Tuning an antibody against the brevican Link domain

The antibody covers a surface made mostly of loops on the Link domain of human brevican core protein. One loop, carrying a glutamine and an arginine side by side, lies between the heavy and light chains of the antibody's variable fragment.

Target sequence: GELFLGDPPEKLTLEEARAYCQERGAEIATTGQLYAAWDGGLDHCSPGWLADGSVRYPIVTPSQRCGGGLPGVKTLFLFPNQTGFPNKHSRFNVYCFR

Starting antibody: VH: QVQLVESGGGVVRPGRSLRLSCAASGFTFSNSAMNWVRQAPGKGLEWVAYISSDGSYKYYRDSVKGRFTISRDDSKNTLYLQMNSLRTEDTAVYYCARFFSIGEIYYSPDDGGDVWGLGTTVTVSS VL: DIVMTQSPLSLSVTPGEPASISCRSSQSLVRDDDNNMLDWYLQKPGHSPQLLIYLASNRASGVPDRFSGSGSGTEYTLKISRVEAEDVGVYYCMQSLHIKVTFGQGTKLEIK

Predicted complex (target, then binder):
């Protein structure tokens, strides 16, 4: 399978992100799929929706603007001390798997 | 409101030491990588040092490596720069700065992202 | 270290006219994900620097749309479509490809 970033001009709510992936013969990616892709070298400085409703992005080669100087699969939070996931009507890119 | 305030600058002779402090407020300091950037009188910006959010990585410009030490105390929301063996070439305004990075604060780059202090002046002269 | 070279180092602009500042890097600033790791700052007289453009073409919060960034690889441009009096200051490009960031030497913009 292939994990890829969907980065349309207009960003997507979670439900739009699911549809976006399906329109392209894919499904919205799971966190396990993103971690596996990151372990295999996927490196994107772009947050995207995942199937669990989180927004994450994979950093292999960190910079000050990407990953804050540390590698890993990063989780984006909308508010300080946010413990849950972003509001499903917030707008982001999406990671898809096919 | 997000704020960085530097202190500890002054006038010293070559070979002496100074310790700069940078007090942070209005954001989660422990989640942020931090930098020192300096500007000599009438000159351009020059990056000096970086420390990662967890303190595990420190980087320095070559001209200060071995003389300057960046550190942080997250319990006090404070960034430090220990400057040893000071030279006249180190004369500058020293800024602390948090550079915008995806994932270190909440999502919106519309919040401006980068935070710079007003700077503290270090003068090294005989 | 990546060397950043700006041109011109100084420019004088009639209010309402466009301005253009170039930045060249000693090596490509493109990440494997095709992001161009080049930022632009303005330092107004008596102030600390402020971010204008990040990742070559994204305007920071509160930056007017008369500012735009473009370029890729080793060549980048900041454009101001109509210069205003408040745009006076020194403009810096900065590479953010590596943790050890480096700045260009600055471009002083003055009103004619």
């Amino acid at each position: 399978g292939e994990l890829f970033l969907g980065d349309p001009p207009e960003k997507l709510t979670l439900e739009e992100a699911r549809a976006y992936c399906q329109e392209r013969g894919a499904e919205i990616a799971t966190t396990g799929q993103l971690y596996a892709a990151w372990d295999g070298g996927l490196d994107h400085c772009s947050p995207g929706w995942l199937a669990d409703g989180s927004v994450r992005y994979p950093i292999v080669t960190p910079s000050q603007r990407c990953g804050g100087g540390l590698p890993g699969v990063k989780t984006l939070f909308l508010f300080p001390n946010q413990t849950g996931f972003p509001n499903k009507h917030s707008r982001f890119n999406v990671y898809c798997f096919r | 409101q997000v704020q960085l305030v530097e202190s500890g600058g002054g006038v010293v002779r070559p070979g002496r030491s100074l310790r700069l402090s940078c007090a942070a407020s209005g954001f989660t300091f422990s989640n942020s990588a931090m930098n020192w950037v300096r500007q000599a009188p009438g000159k351009g910006l020059e990056w000096v040092a970086y420390i990662s959010s967890d303190g595990s990585y420190k980087y320095y410009r070559d001209s200060v490596k071995g003389r300057f030490t960046i550190s942080r105390d997250d319990s006090k929301n404070t960034l430090y720069l220990q400057m040893n063996s000071l030279r006249t070439e180190d004369t500058a305004v020293y800024y602390c700065a948090r550079f915008f990075s995806i994932g270190e604060i909440y999502y919106s780059p519309d919040d401006g992202g980068d935070v710079w202090g007003l700077g503290t002046t270090v003068t090294v002269s005989s | 270290d990546i060397v950043m070279t700006q041109s011109p180092l100084s420019l004088s602009v009639t209010p309402g006219e466009p301005a253009s500042i170039s930045c060249r890097s000693s090596q490509s600033l493109v990440r494997d994900d095709d992001n161009n790791m080049l930022d632009w700052y303005l330092q107004k007289p008596g102030h600390s620097p402020q971010l204008l453009i990040y990742l070559a073409s994204n305007r920071a919060s509160g930056v007017p749309d008369r500012f735009s960034g473009s370029g890729s690889g080793t060549e980048y441009t900041l454009k101001i479509s109509r210069v205003e009096a408040e745009d006076v200051g020194v403009y810096y490009c900065m590479q953010s490809l590596h943790i050890k960031v480096t700045f260009g030497q600055g471009t002083k913009l003055e009103i004619k």

All structures and outcomes here are computed by a prediction model, not measured, and real binding may differ. Residues are numbered sequentially along each chain, without a standard antibody scheme.

At the start, target Gln64 meets heavy-chain Asn35, Tyr50 and Phe99 and light-chain Val101, while target Arg65 forms salt bridges with heavy-chain Asp114 and light-chain Asp39. Among the antibody's binding loops, or CDRs, L1 faces target Asp43 to Cys45, H2 faces target Gly68 to Leu70, and H3 reaches target Tyr57 and Leu78. Each design is built on and compared with the template, the best antibody so far.

Design 1 combines heavy-chain Tyr107→Leu and Gly113→Phe with light-chain Arg31→Lys and Asp33→Glu, and is predicted to bind more weakly. The lysine keeps the salt bridge to target Asp43 but leaves Cys66, and the longer glutamate loses aspartate's contacts with target His44 and Cys45. The whole antibody also shifts, so blame is hard to assign. The starting antibody remains the template.

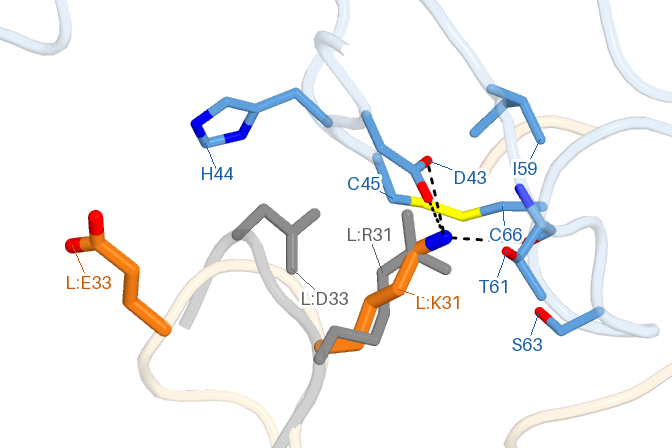
Light-chain Arg31→Lys and Asp33→Glu near target Asp43, His44 and Cys45, with old side chains gray, new ones orange and the target blue. Dashes in these pictures mark polar contacts in a single prediction; the description keeps to bonds found in a majority of the models.

Design 2 makes heavy-chain Gly103→Glu and Tyr107→Leu with light-chain Arg31→Lys and Asn36→Thr, for a predicted gain. Glycine offers target Tyr57 only a backbone hydrogen bond. Glutamate bonds to it through a side chain, reaches the backbone of target Gly67, and lies against Cys66 and Leu76. The leucine settles against target Leu78, while the threonine makes no lasting contact. Filling the space beside H3 plausibly helps, though no substitution is tested alone. This becomes the template.

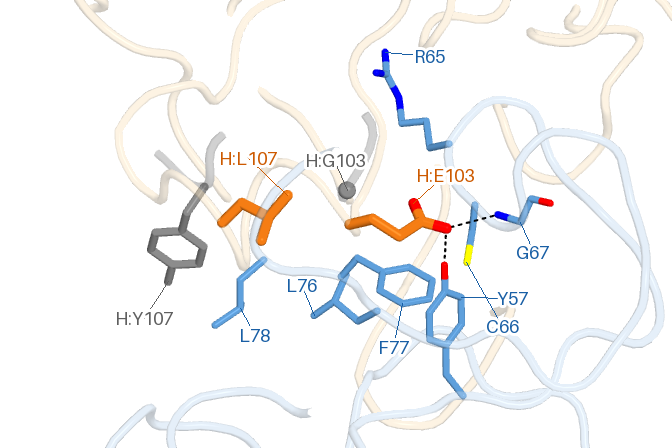
Heavy-chain Gly103→Glu and Tyr107→Leu near target Tyr57, Leu76 and Leu78, with the old antibody laid onto the new pose.

Design 3 carries heavy-chain Phe99→Tyr, Phe100→Tyr and Leu107→Tyr with light-chain Met94→Asp, and predicted binding is essentially unchanged. The first two tyrosines repeat the phenylalanines' contacts with target Gln64 and Arg65. The third spreads across target Leu76 to Leu78, but light-chain Tyr41 loses its hydrogen bond to target Arg65. Gains and losses may cancel, and the template stays.

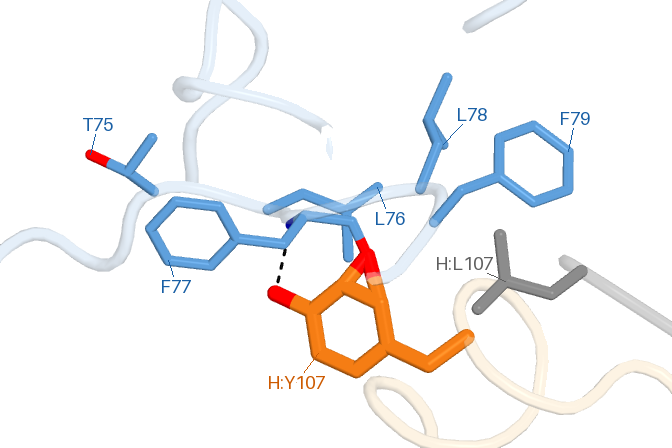
Heavy-chain Leu107→Tyr beside target Leu76, Phe77 and Leu78, with the old antibody laid onto the new pose.

Design 4, with heavy-chain Tyr57→Arg and Leu107→Tyr and light-chain Lys31→Arg and Leu97→Thr, is disfavored by the calculation and set aside. The new heavy-chain residues add contacts with target Pro71 and Leu76, and the light-chain arginine keeps lysine's bonds. Its neighbor Asp32, however, lets go of target His44 and Cys45, which may outweigh the additions.

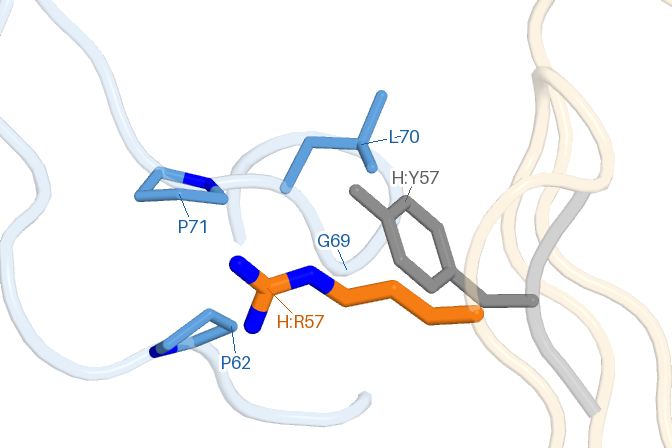
Heavy-chain Tyr57→Arg beside target Leu70 and Pro71.

Design 5 introduces heavy-chain Ile105→Pro and Tyr106→Phe with light-chain Lys31→Arg and Ala60→Asp. The result is a predicted loss, so the template holds. Proline gains contact with target Leu78 and Phe92, while phenylalanine gives up target Pro47 and Phe92 for Phe77. The new aspartate makes no steady contact. Again light-chain Asp32 detaches from target His44 and Cys45, suggesting a cost to disturbing L1.

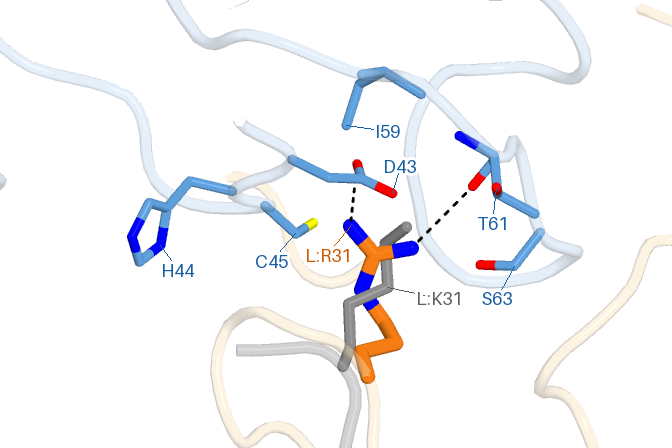
Light-chain Lys31→Arg near target Asp43 and Thr61.

Design 6 joins heavy-chain Ser52→Arg and Gly112→Val to light-chain Asp33→Glu and His98→Thr, and is predicted to bind more tightly. Where serine only grazes target Gly68, the long arginine in H2 hydrogen-bonds to its backbone and lies along Gly69 and Leu70. Glycines leave their backbone accessible, which may suit such a donor. In L3, light-chain Thr98 and Ser96 both gain backbone hydrogen bonds with target Gln64. The valine and glutamate add no contact, but all four substitutions enter the template.

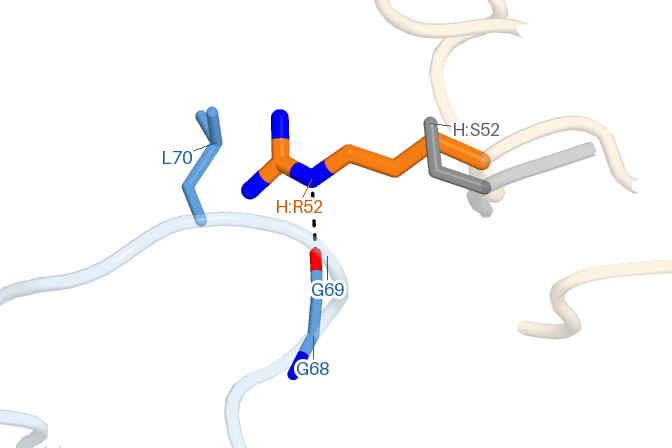
Heavy-chain Ser52→Arg beside target Gly68, Gly69 and Leu70.

Design 7 makes the single substitution light-chain Asp39→Gln and is far less likely to bind, by the model. This L1 aspartate pairs with target Arg65, and neutral glutamine cannot supply its charge. The model finds no reliable placement for the antibody, so new contacts cannot be read, but the salt bridge appears to be an anchor. Aspartate stays.

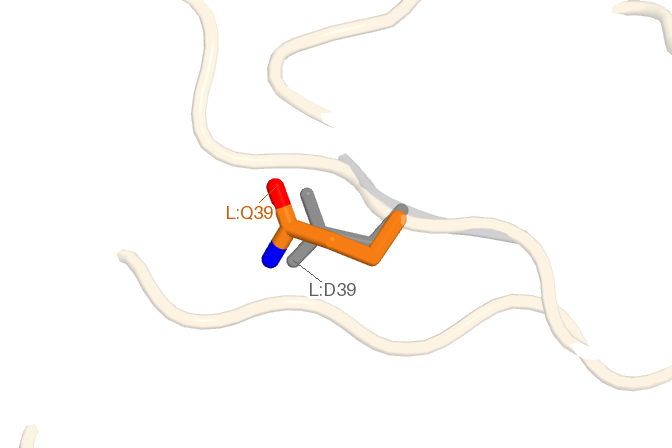
Light-chain Asp39→Gln, with the old antibody laid onto the new pose and no target residue near enough to draw.

Design 8 changes light-chain Val101→Asn in L3, for a predicted loss. Valine rests against target Gln64, and asparagine keeps that contact while adding a hydrogen bond. A polar group must shed water to enter an interface, and the new bond may not repay that cost. The template keeps valine.

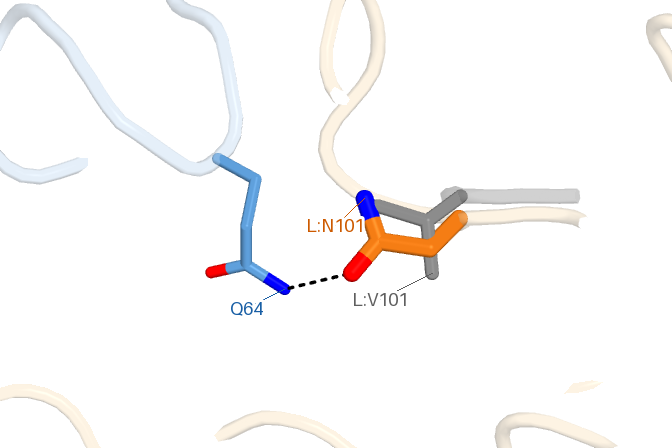
Light-chain Val101→Asn beside target Gln64.

Design 9 combines heavy-chain Arg52→Ser and Glu103→Gly with light-chain Glu33→Asp and Met37→Phe. It is predicted to bind more weakly and is dropped. Phenylalanine fits against target Cys45, Ser63, Arg65 and Cys66, where methionine makes little contact. The shortened heavy-chain residues, however, lose their hydrogen bonds to target Gly68 and Tyr57, possibly the larger effect.

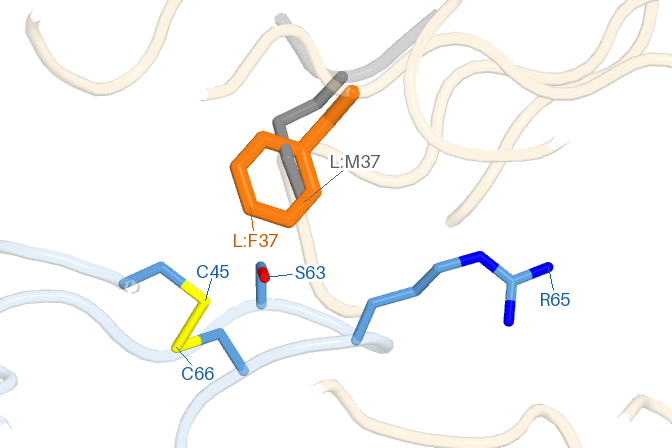
Light-chain Met37→Phe among target Cys45, Ser63, Arg65 and Cys66.

Design 10 brings together heavy-chain Asp114→Gln and light-chain Met37→Ser, Ile99→Trp and Val101→Thr, with a large predicted loss. Tryptophan adds contact with target Gln64, but glutamine forfeits a salt bridge to target Arg65, and threonine trades valine's nonpolar contact with target Gln64 for a hydrogen bond. These two changes echo designs 7 and 8, though their shares cannot be separated. The template stands.

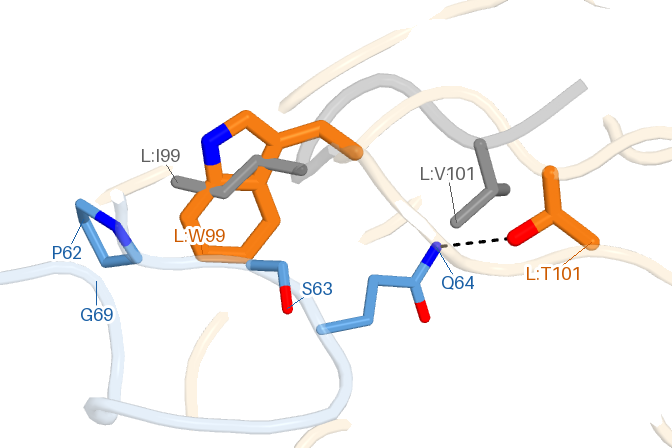
Light-chain Ile99→Trp and Val101→Thr near target Pro62, Ser63, Gln64 and Gly69.

Design 11 has heavy-chain Glu103→Leu and Tyr106→Met with light-chain Asp32→Asn and Glu33→Phe, and the calculation strongly disfavors it. Leucine cannot replace glutamate's hydrogen bond to target Tyr57, and methionine leaves target Pro47 for Leu76 and Phe92. In L1, asparagine bonds to target His44 instead of the Cys45 backbone, while phenylalanine finds no steady partner. Both flanks seem to suffer, and nothing is kept.

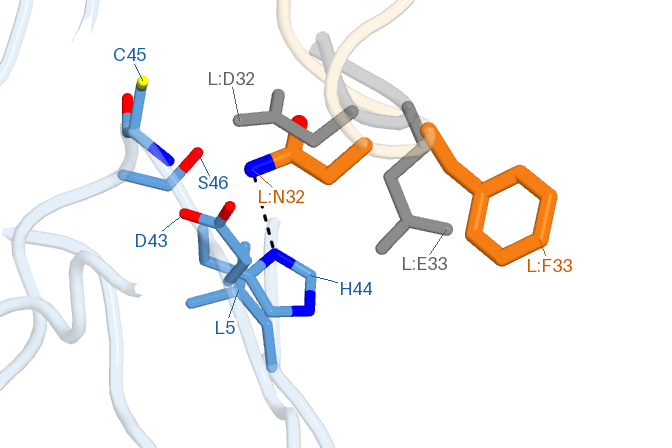
Light-chain Asp32→Asn and Glu33→Phe near target His44 and Cys45.

Design 12, light-chain Ser96→Tyr alone, leaves predicted binding about level. The tyrosine lies against target Gln64 and Arg65, but serine's backbone hydrogen bond with Gln64 disappears. This L3 position apparently accepts a ring without profiting from it, and the template retains serine.

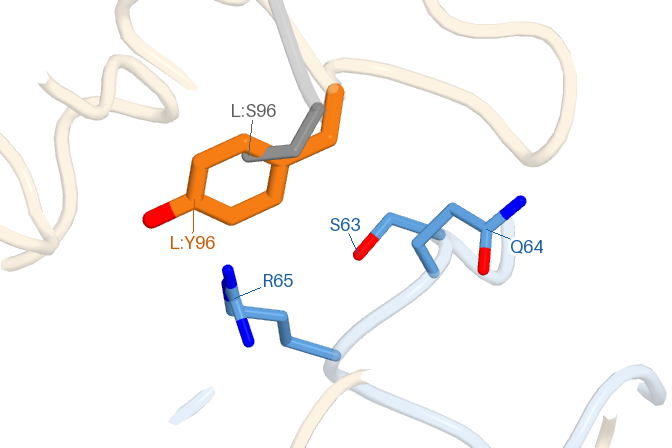
Light-chain Ser96→Tyr beside target Ser63, Gln64 and Arg65.

Design 13 pairs heavy-chain Glu103→Gly with light-chain Val30→Leu, Lys31→Arg and Glu33→Asp, and is predicted to bind much more weakly. The arginine and aspartate recover their starting contacts, but light-chain Asp32 leaves target His44. Glycine hardly reaches target Tyr57, heavy-chain Leu107 leaves target Leu78, and heavy-chain Arg52 loses its bond to target Gly68. The cost seems to spread beyond the substituted positions. The template is unchanged.

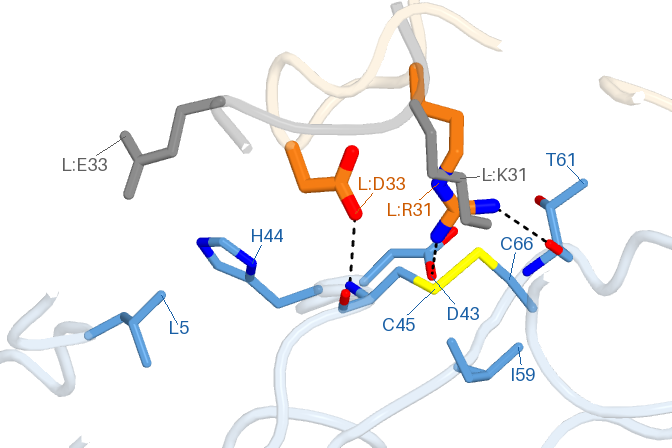
Light-chain Lys31→Arg and Glu33→Asp near target Asp43, His44, Cys45 and Cys66.

Design 14 makes light-chain Ile99→Asn and is about as likely to bind as the template, by the model. Asparagine preserves isoleucine's contacts and adds hydrogen bonds to the backbone of target Gln64 and Gly69. Elsewhere, the salt bridge between heavy-chain Asp114 and target Arg65 is lost, perhaps offsetting them. Isoleucine remains.

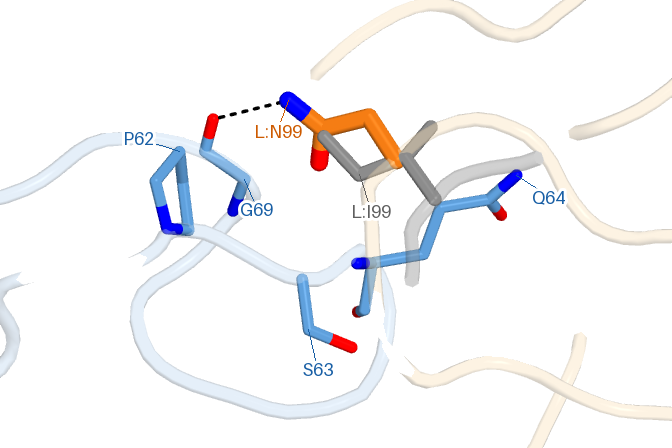
Light-chain Ile99→Asn near target Pro62, Ser63, Gln64 and Gly69.

Design 15 carries heavy-chain Arg52→Ser and Phe100→Leu with light-chain Lys31→Arg and Ala60→Asp, giving a predicted loss. Serine gives up arginine's hold on target Gly68 to Leu70. Leucine keeps the backbone bond to target Arg65 but lacks the ring that lies against it. Either could matter, while the light-chain substitutions leave their own contacts unchanged. None is carried forward.

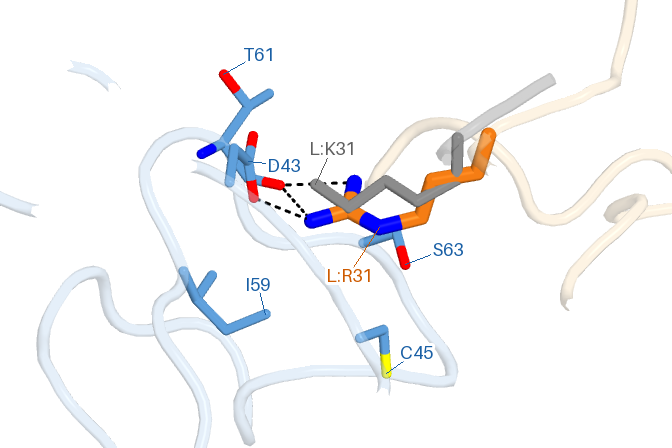
Light-chain Lys31→Arg near target Asp43, Cys45 and Thr61.

Design 16 makes light-chain Glu33→Tyr, Asp34→Thr, Met94→Tyr and Ser96→Asn, and is less likely to bind, by the model. Light-chain Tyr33 gains contacts with target Leu5, Asp7 and His44, and the threonine removes a negative charge near that same Asp7. Both look helpful. The cost may lie at the center, where the asparagine's backbone bonds to target Ser63 instead of Gln64 and light-chain Tyr41 releases target Arg65. The template holds.

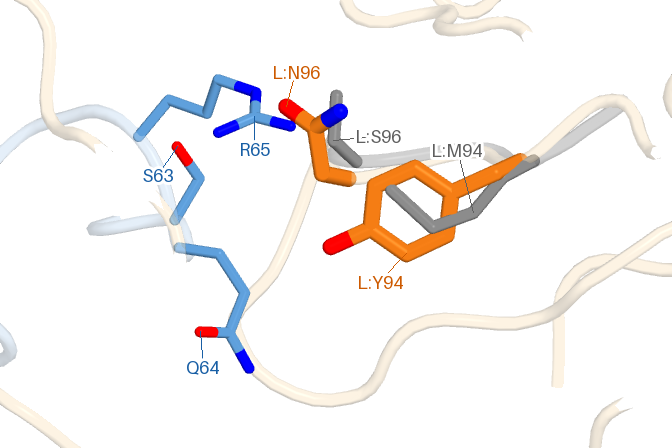
Light-chain Ser96→Asn and Met94→Tyr beside target Ser63, Gln64 and Arg65.

Design 17 combines heavy-chain Arg52→Ser and Glu103→Gly with light-chain Lys31→Tyr and Glu33→Asp, with no clear predicted change. The heavy-chain contacts fade as in design 9, which shares three of these substitutions. Tyrosine replaces the salt bridge to target Asp43 with a hydrogen bond and lies along Asp43, His44 and Cys45. It may be compensating, but the template is not replaced.

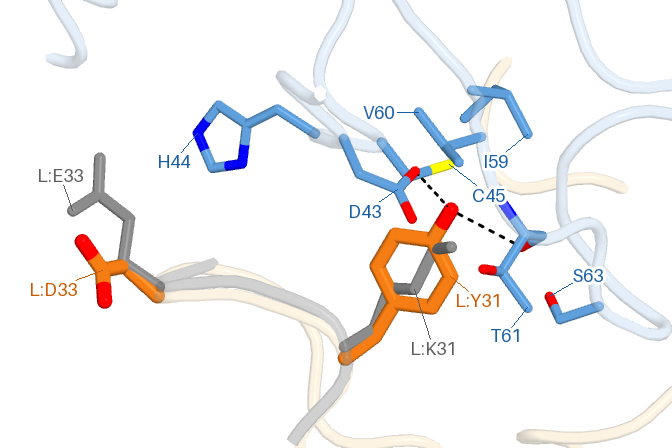
Light-chain Lys31→Tyr and Glu33→Asp near target Asp43, His44 and Cys45.

Design 18 introduces heavy-chain Arg52→Tyr and Phe99→Ser with light-chain Lys31→Arg and Ser96→Asp, and the calculation neither favors nor disfavors it. The heavy-chain substitutions reduce contact with target Gly69, Leu70 and Gln64, while the arginine gains target Cys45 and Cys66. The new aspartate forms a salt bridge to target Arg65 as heavy-chain Asp114 loses its own, suggesting that one acid can stand in for the other. The template stays.

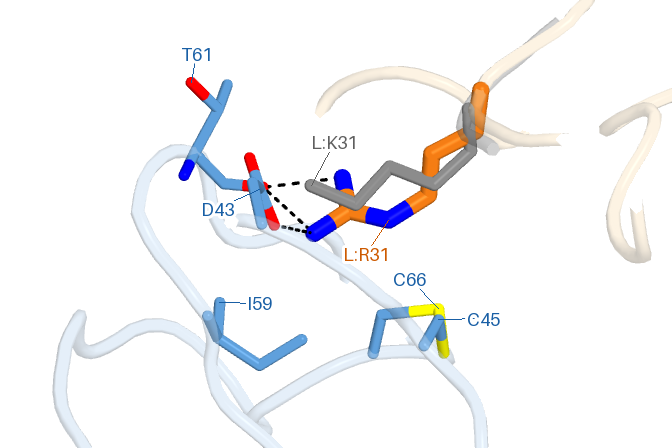
Light-chain Lys31→Arg near target Asp43, Cys45, Thr61 and Cys66.

Design 19 changes only heavy-chain Ser101→Gln and is predicted to bind more tightly. In the template, this H3 serine merely brushes target Arg65. Glutamine lies against that arginine and hydrogen-bonds to the backbone of target Gln64, so its extra reach probably explains the gain. It becomes the template.

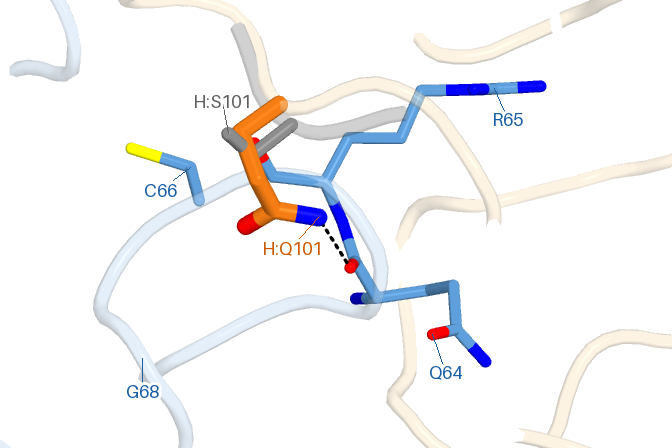
Heavy-chain Ser101→Gln beside target Gln64 and Arg65.

Design 19 is the best overall, with a confidently modelled interface and a large predicted gain over the start. It carries heavy-chain Ser52→Arg, Ser101→Gln, Gly103→Glu, Tyr107→Leu and Gly112→Val, and light-chain Arg31→Lys, Asp33→Glu, Asn36→Thr and His98→Thr.

Final antibody: VH: QVQLVESGGGVVRPGRSLRLSCAASGFTFSNSAMNWVRQAPGKGLEWVAYIRSDGSYKYYRDSVKGRFTISRDDSKNTLYLQMNSLRTEDTAVYYCARFFQIEEIYLSPDDVGDVWGLGTTVTVSS VL: DIVMTQSPLSLSVTPGEPASISCRSSQSLVKDEDNTMLDWYLQKPGHSPQLLIYLASNRASGVPDRFSGSGSGTEYTLKISRVEAEDVGVYYCMQSLTIKVTFGQGTKLEIK

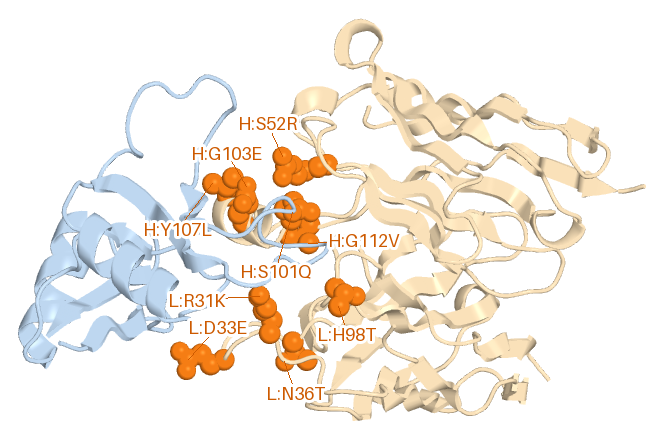
The final complex, with the target pale blue, the antibody pale orange and side chains that differ from the start as orange spheres.

The predictions favor a binder built around target Gln64 and Arg65. The arginine wants acidic partners, most clearly light-chain Asp39, with heavy-chain Asp114 in a seemingly more replaceable role. Target Gln64 is better served by nonpolar valine than by asparagine at light-chain 101, and glutamine at heavy-chain 101 reaches both target residues.

On the flanks, where the evidence comes from combined substitutions, the predictions favor heavy-chain Glu103 against target Tyr57, heavy-chain Arg52 along target Gly68 to Leu70, and lysine or perhaps tyrosine at light-chain 31 facing target Asp43, with light-chain Asp32 left against target His44 and Cys45. They disfavor neutralizing the acids around target Arg65 and, usually, shortening heavy-chain 52 or 103. Added bulk or hydrogen bonds often bring no predicted benefit when existing contacts with the central loop give way.